The surface this binder covers is a largely hydrophobic patch of helix, bordered by loops that offer charged side chains and exposed backbone. It belongs to a RiboL-PSP-HEPN domain-containing protein from Pseudomonadota, and the binder is a 91-residue miniprotein. All structures here are computed, so every effect on binding is a prediction, not a measurement.

Target sequence: MPNLRARIATLRAKFLDAQLAAERHDPLTFEPDIDNLAAFRLLAHAEFEDYLETKARDGLTSIETAFSNNQKVSGNVSLLVIAISLSKSLRLESPHWSSDVTELLRTARDWINKNNGIKDASFTMLSVFSGKMPDEVDGALSASLSAYGTSRGDVAHKSATRVTTIQAPSVEARAVDALIDELDDYFG

Starting binder: SRRYYDSEEEREETLEEKFEDLAQNLDFEEASEALEYMKDLFDEEGINERATEMSPEEFLERVRDAYMDFREDVIENGFDAVRDHVRRKRQ

This is the structural model for those sequences.
């Protein structure tokens, strides 16, 4: 969490702080810098995605370490196997499948490396890889990150002048701060 | 599917083919419901509680067996039965 907060603070300094000062100084005539707001959202979302993927990789490393040290796996590995199977990265029904923990971990790491976004099943997959049980997966946080990711998709595929979901730097800053706080609570 | 009568009308889709169609159409909520259903199966069998009492190979084979049971249930009864089970339990 401290690294995510530091990265977001750097992005605020680059893209928002001058705008926040201008907004406070002359709120009636201030015109938002839409390009810098769009850049901030795009880069902030990338930091959230990296944070989730880091938590997932840490969970896989914990499994690997336990297996290397003790030749045992914890019960939560079962849900990791199922999640990968639902994503079609592993074919449990195949006669070529082997009960190999190392191969399972390699497959899970490949999934994380190919992941793009924080929507649909991606949040659930990354959460399970981090060690969350299904009833611990925060659906409200998933919905909030997915909504933020959808507006990132608009920026990635459209001119910044067509992005209509961000109109003020103060609103953007509060939205990102709320997501950071929710992520901090989620991973504790 | 193939065009021959022997292949088209008499050939059922393999269980794998049927399950792949369902899996391609799962959204976030359906993926979460599938995982919760599988957790309930593992809890019923005590698989996760006894994970450290067996070899990793035996553990993973038991996980595979439970997954194959889940696939058969979905193919026979559809995903609505999984969803209904999970939603009733949450009530």
């Amino acid at each position: 969490m401290p690294n995510l907060r530091a990265r977001i603070a750097t992005l605020r300094a680059k893209f928002l702080d001058a705008q926040l000062a201008a907004e406070r100084h002359d709120p009636l005539t201030f015109e938002p810098d839409i390009d810098n707001l769009a850049a901030f959202r795009l880069l902030a979302h990338a930091e959230f995605e990296d944070y989730l993927e880091t938590k997932a990789r840490d969970g896989l490393t914990s499994i690997e370490t336990a297996f290397s040290n003790n030749q045992k796996v914890s019960g939560n590995v079962s849900l990791l196997v199922i999640a990968i199977s639902l994503s079609k990265s592993l074919r449990l029904e195949s006669p070529h499948w082997s009960s190999d923990v190392t191969e399972l971990l390699r497959t899970a790491r490949d999934w994380i490396n190919k992941n793009n976004g924080i929507k649909d099943a991606s949040f659930t997959m990354l959460s399970v890889f981090s060690g969350k049980m299904p009833d611990e997966v925060d659906g409200a946080l998933s919905a909030s990150l997915s909504a933020y990711g959808t507006s990132r998709g608009d920026v990635a595929h459209k001119s910044a002048t067509r992005v209509t979901t961000i109109q003020a730097p103060s609103v953007e800053a509060r939205a990102v701060d709320a997501l950071i706080d929710e992520l901090d609570d989620y991973f504790g | 599917s193939r065009r021959y009568y022997d292949s088209e009308e008499e050939r059922e889709e393999t269980l794998e083919e049927k399950f792949e169609d369902l899996a391609q159409n799962l959204d976030f909520e359906e993926a979460s419901e599938a995982l919760e259903y599988m957790k309930d199966l593992f809890d019923e069998e005590g698989i996760n509680e006894r994970a450290t009492e067996m070899s990793p190979e035996e553990f993973l084979e038991r996980v595979r067996d439970a997954y194959m049971d889940f696939r058969e249930d979905v193919i026979e009864n559809g995903f609505d039965a999984v969803r209904d089970h999970v939603r009733r339990k949450r009530q």

The binder's second and third helices make most of the interface. L35, M38, F42, V63 and Y67 gather along the target helix that carries S78, V81 and I82, while residues farther out meet the loops. Each trial mutates the binder and is compared with the working design, the best sequence so far.

Trial 1, V63L, greatly reduces predicted binding. V63, on the third helix, rests against target S78 and V81, and with leucine there the binder has no reliable modelled position. Leucine is just as greasy but reaches farther, which suggests there is little spare room between the helices.

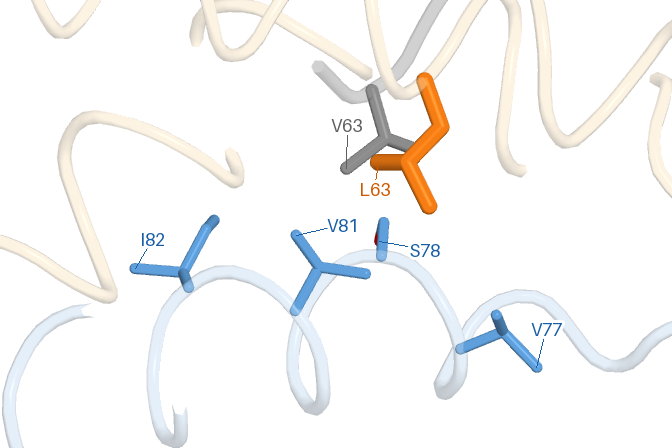
V63L, with the old side chain in gray, the new one in orange, and target V77, S78, V81 and I82 in blue. Throughout, dashed lines are the polar contacts of just the one model drawn; the text follows the consensus of the predictions, so the two can differ.

In trial 2, R71Y, predicted binding is reduced. The arginine, farther along the third helix, lies against target E93, while the tyrosine variant cannot be placed with confidence. Losing a positive charge beside an acidic residue is a plausible cause.

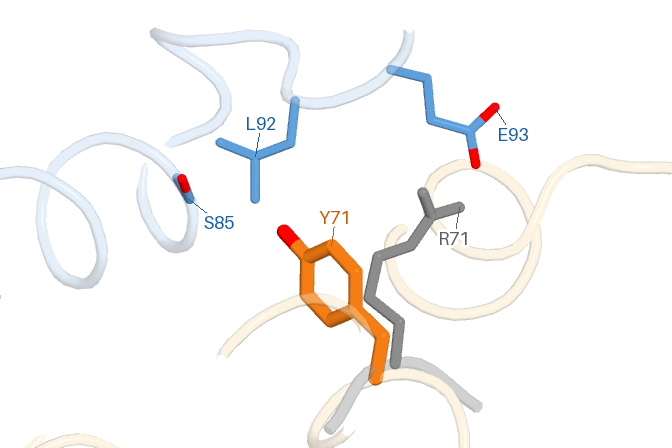
R71Y beside target S85, L92 and E93.

Trial 3 makes L35F, and predicted binding is sharply reduced. From the second helix, L35 nestles among target I82, A83, L86 and P134. Phenylalanine yields no dependable complex, probably because its rigid ring is too bulky for this hydrophobic pocket.

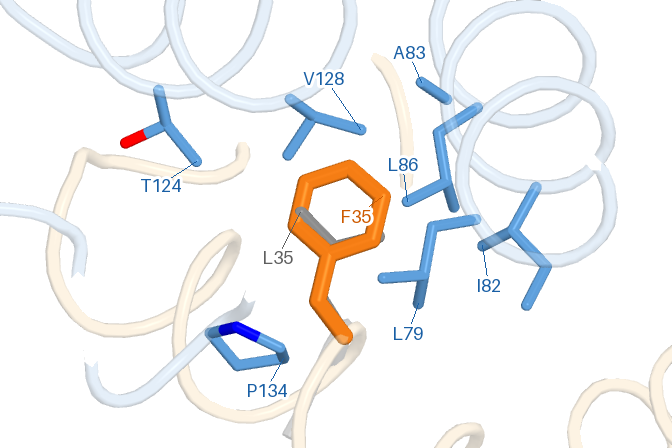
L35F among target L79, I82, A83, L86 and P134.

With F28D in trial 4, predicted binding is improved. At the start of the second helix, phenylalanine lies on a mostly polar patch of target D120, T124, G139 and S142. Aspartate hydrogen bonds to the side chains of target T124 and S142 and the backbone of S122 and T124, while its own backbone bonds to D120 and T124. A small hydrogen-bond acceptor seems to satisfy groups that a ring merely covers.

Elsewhere, binder E61 gains a hydrogen bond to target W97, and binder E20 loses its salt bridge to target R91. F28D joins the working design.

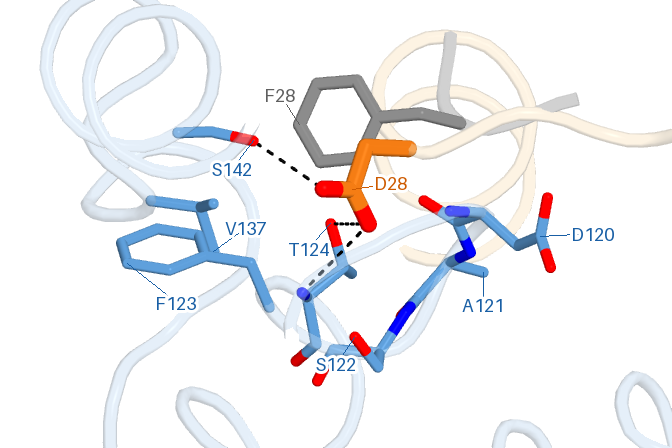
F28D with target D120, S122, T124 and S142.

Trial 5, D28T, reduces predicted binding. Threonine still bonds to target D120, T124 and S142, but gives up aspartate's side-chain bonds to S122 and T124 and its contact with A121 and F123. Being small and polar is apparently not enough, as one hydroxyl cannot reproduce the carboxylate's network. D28 stays.

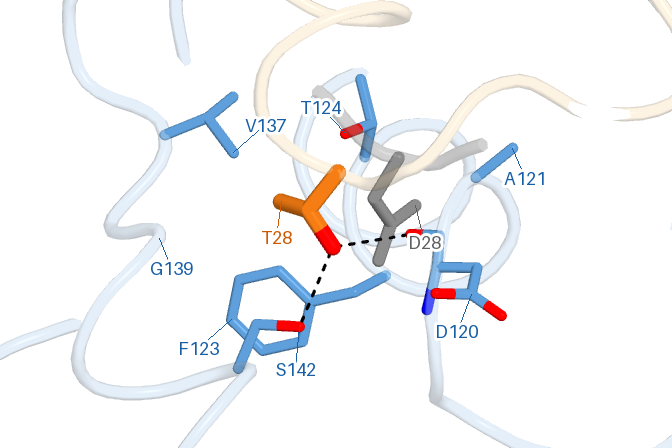
D28T with target D120, A121, F123, T124 and S142.

E61Y, in trial 6, leaves predicted binding greatly reduced. This third-helix glutamate hydrogen bonds to target W97 and S99, and the tyrosine variant has no trustworthy bound structure. A large ring likely cannot meet these loop residues as the carboxylate does.

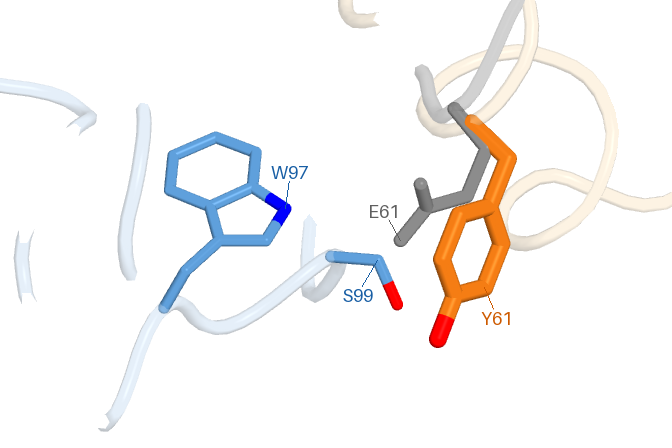
E61Y next to target W97 and S99.

Trial 7 tests M68A, and predicted binding is strongly reduced. In the working design, M68 reaches from the third helix to target L92. The alanine variant's placement is uncertain, but a lone methyl group is presumably too short to keep that hydrophobic contact.

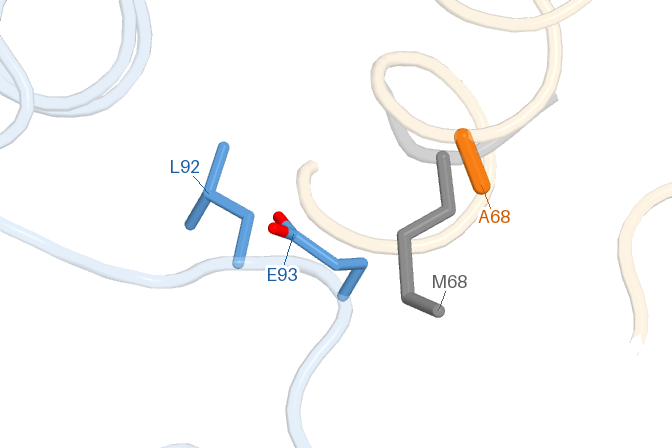
M68A near target L92 and E93.

For R71K in trial 8, predicted binding is greatly reduced. R71 now forms a salt bridge with target E93, whereas lysine gives no convincing arrangement of the two proteins. Since the charge is preserved, arginine's longer reach and flat, hydrogen-bonding tip may be what matter.

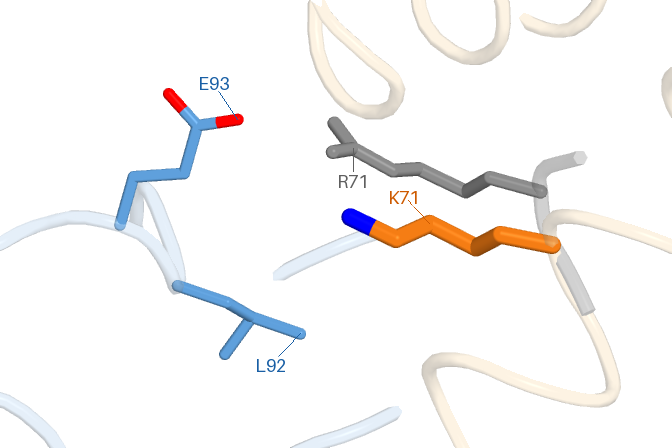
R71K alongside target L92 and E93.

Trial 9, A51S, sharply reduces predicted binding. A51 sits in the loop between the second and third helices and only grazes target V73, S74 and G75. Serine leaves the complex poorly defined, and such faint contacts do not explain so large an effect.

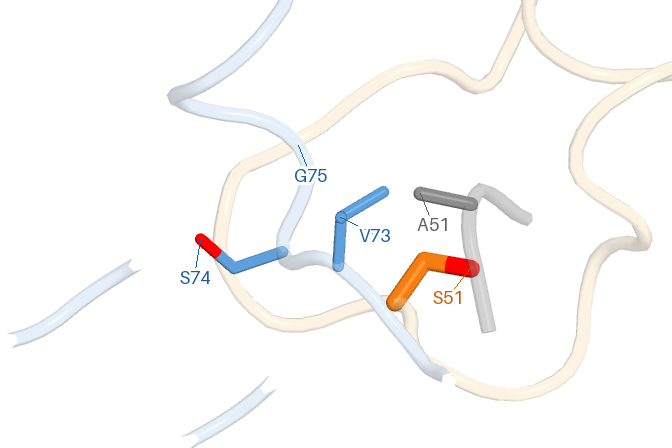
A51S, laid onto the earlier design's pose, with target V73, S74 and G75.

Trial 10 repeats R71Y, now with D28 present, and predicted binding is greatly reduced. Neutral tyrosine cannot replace the salt bridge to target E93, and again no reliable complex emerges. Taken with the lysine result, this suggests the site needs both arginine's charge and its shape.

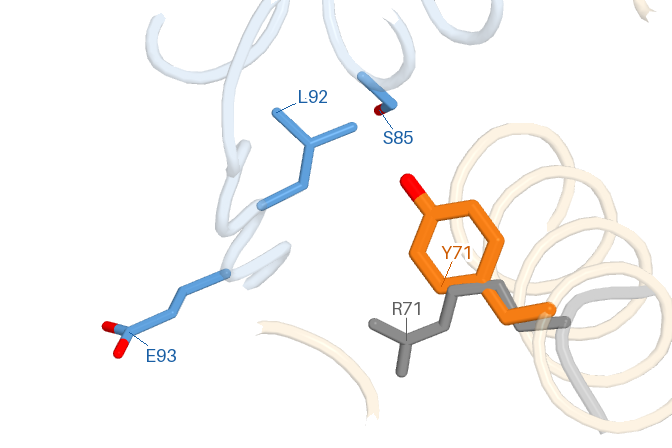
R71Y with target S85, L92 and E93.

In trial 11, F59H strongly reduces predicted binding. Early in the third helix, F59 spreads its ring across target V73, G75, V77 and S78. Histidine leaves the binder's position unresolved, and its smaller, more polar ring is probably a poor match for this mostly nonpolar shelf.

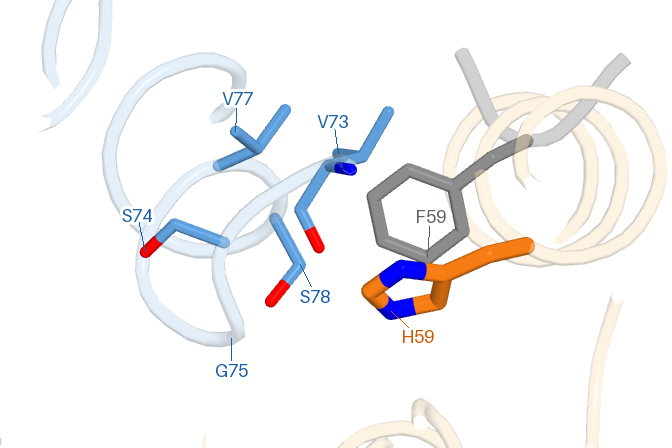
F59H over target V73, G75, V77 and S78.

Trial 12 brings D28Y, with predicted binding greatly reduced. Aspartate's network around target D120, T124 and S142 gives way to a model too uncertain to read. As with phenylalanine, a large ring seems ill suited to this polar niche, even when it carries a hydroxyl.

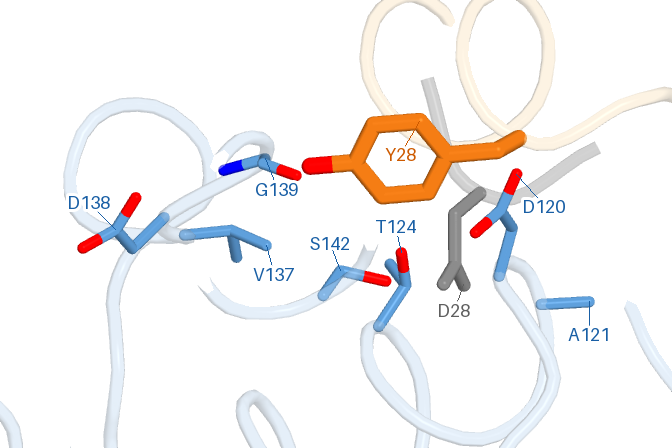
D28Y among target D120, T124, G139 and S142.

In trial 13, A34I greatly improves predicted binding. Both alanine and isoleucine at this second-helix position touch target L86. The larger side chain may bury that leucine more fully, though having the same partner does not itself explain the size of the gain. Meanwhile, binder Y67 loses contact with target L86, and binder E36 comes near target D135. A34I is carried forward alongside F28D.

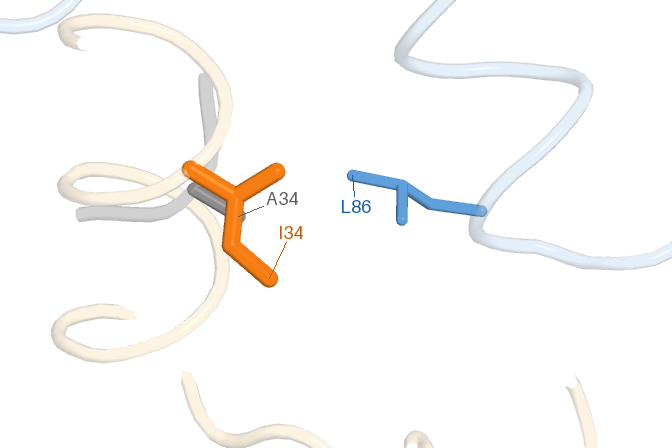
A34I beside target L86.

Trial 14 makes F42L, and predicted binding is improved. On the second helix, F42 presses against target S78 and I82, which leucine only brushes. Less contact does not readily explain a gain, although a smaller side chain might let its neighbors settle more comfortably. The working design becomes F28D+A34I+F42L.

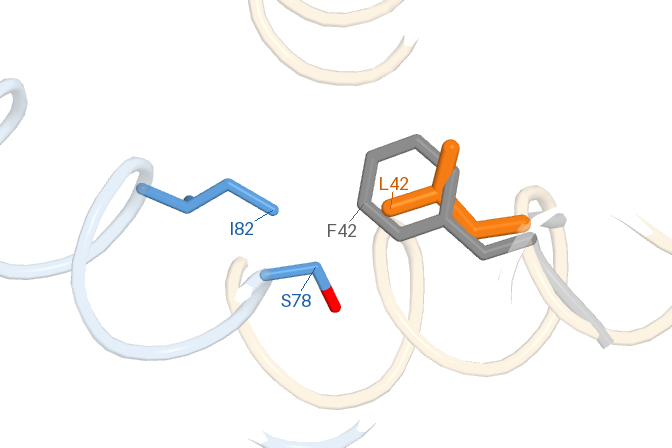
F42L with target S78 and I82.

With E36R in trial 15, predicted binding is reduced. E36, on the second helix, leans on target P134, close to the negative charge of target D135. Arginine removes that repulsion and touches D135, but no longer meets P134. Any benefit from pairing opposite charges seems to be outweighed by a poorer fit.

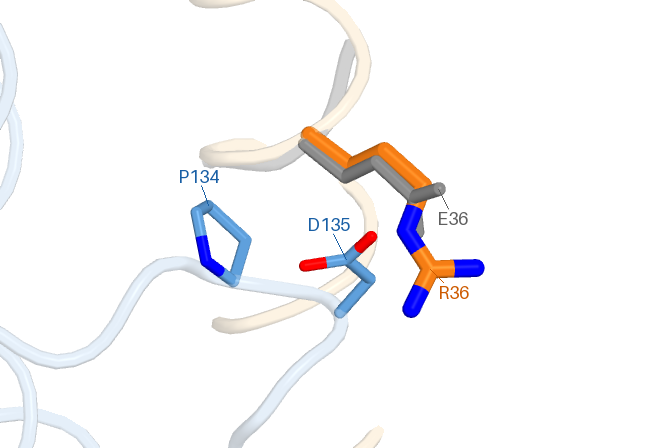
E36R near target P134 and D135.

Trial 16, L60M, leaves predicted binding essentially unchanged. From the third helix, L60 touches target W97, S99, D100 and V101. Methionine trades D100 for target V81 and L104, while contacts slip elsewhere, including the hydrogen bond from binder E61 to target S99. The gains and losses may cancel, and the working design keeps leucine.

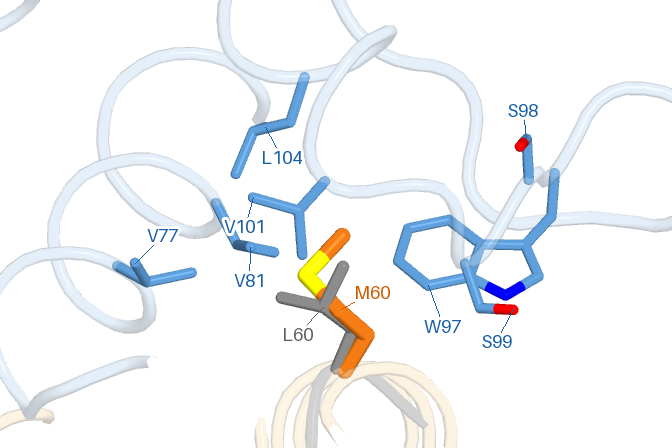
L60M among target V81, W97, S99, V101 and L104.

In trial 17, E36D reduces predicted binding. Like glutamate, aspartate touches target P134 and sits near D135, so the contacts do not account for the difference. Aspartate's shorter reach or lower helix propensity could contribute. E36 stays.

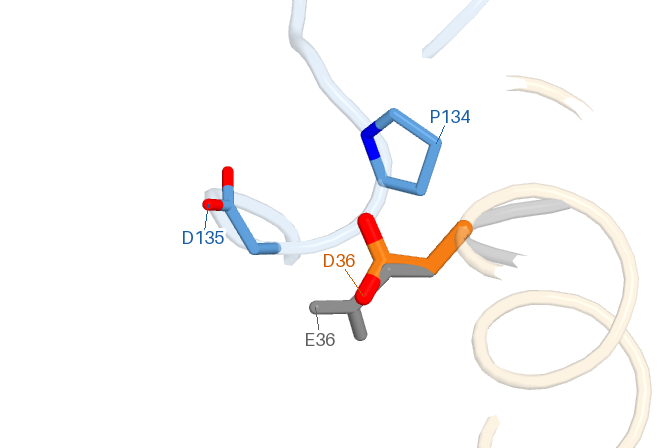
E36D beside target P134 and D135.

The best design overall is F28D+A34I+F42L, with a confidently modelled interface and predicted binding greatly improved over the start.

Final binder: SRRYYDSEEEREETLEEKFEDLAQNLDDEEASEILEYMKDLLDEEGINERATEMSPEEFLERVRDAYMDFREDVIENGFDAVRDHVRRKRQ

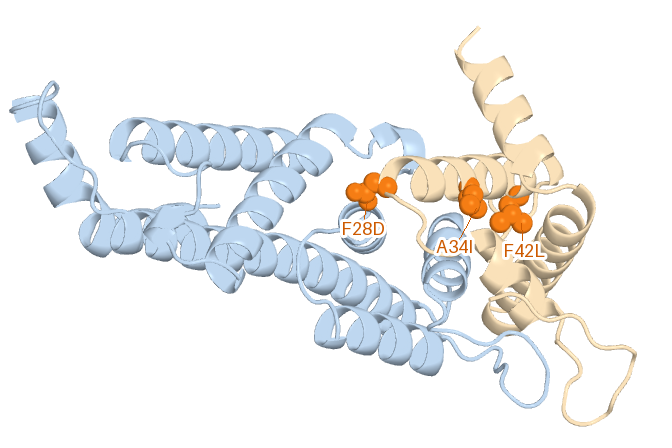
The final complex, with the target in pale blue, the binder in pale orange, and the side chains of F28D+A34I+F42L as orange spheres.

Against this target, the predictions favor a hydrophobic center with carefully sized side chains. Binder I34 covers target L86, L35 fills the pocket by target I82 and P134, V63 fits against target S78 and V81, and F59 lies over target V73 and V77. Bigger is not always better: isoleucine outranks alanine at binder position 34, but leucine is preferred to phenylalanine at 35 and 42, and valine to leucine at 63. Position 60 accepts leucine or methionine, while 68 favors methionine's reach toward target L92.

Around that center, the predictions favor specific polar partners: binder D28 for the niche at target D120, T124 and S142, E61 for target W97 and S99, and R71 for target E93. They argue against aromatic rings at those positions, histidine at binder position 59 and serine at 51. They also warn against choosing by charge alone, since lysine does not stand in for binder R71, and E36 outranks both arginine and aspartate despite its acidic neighbor on the target.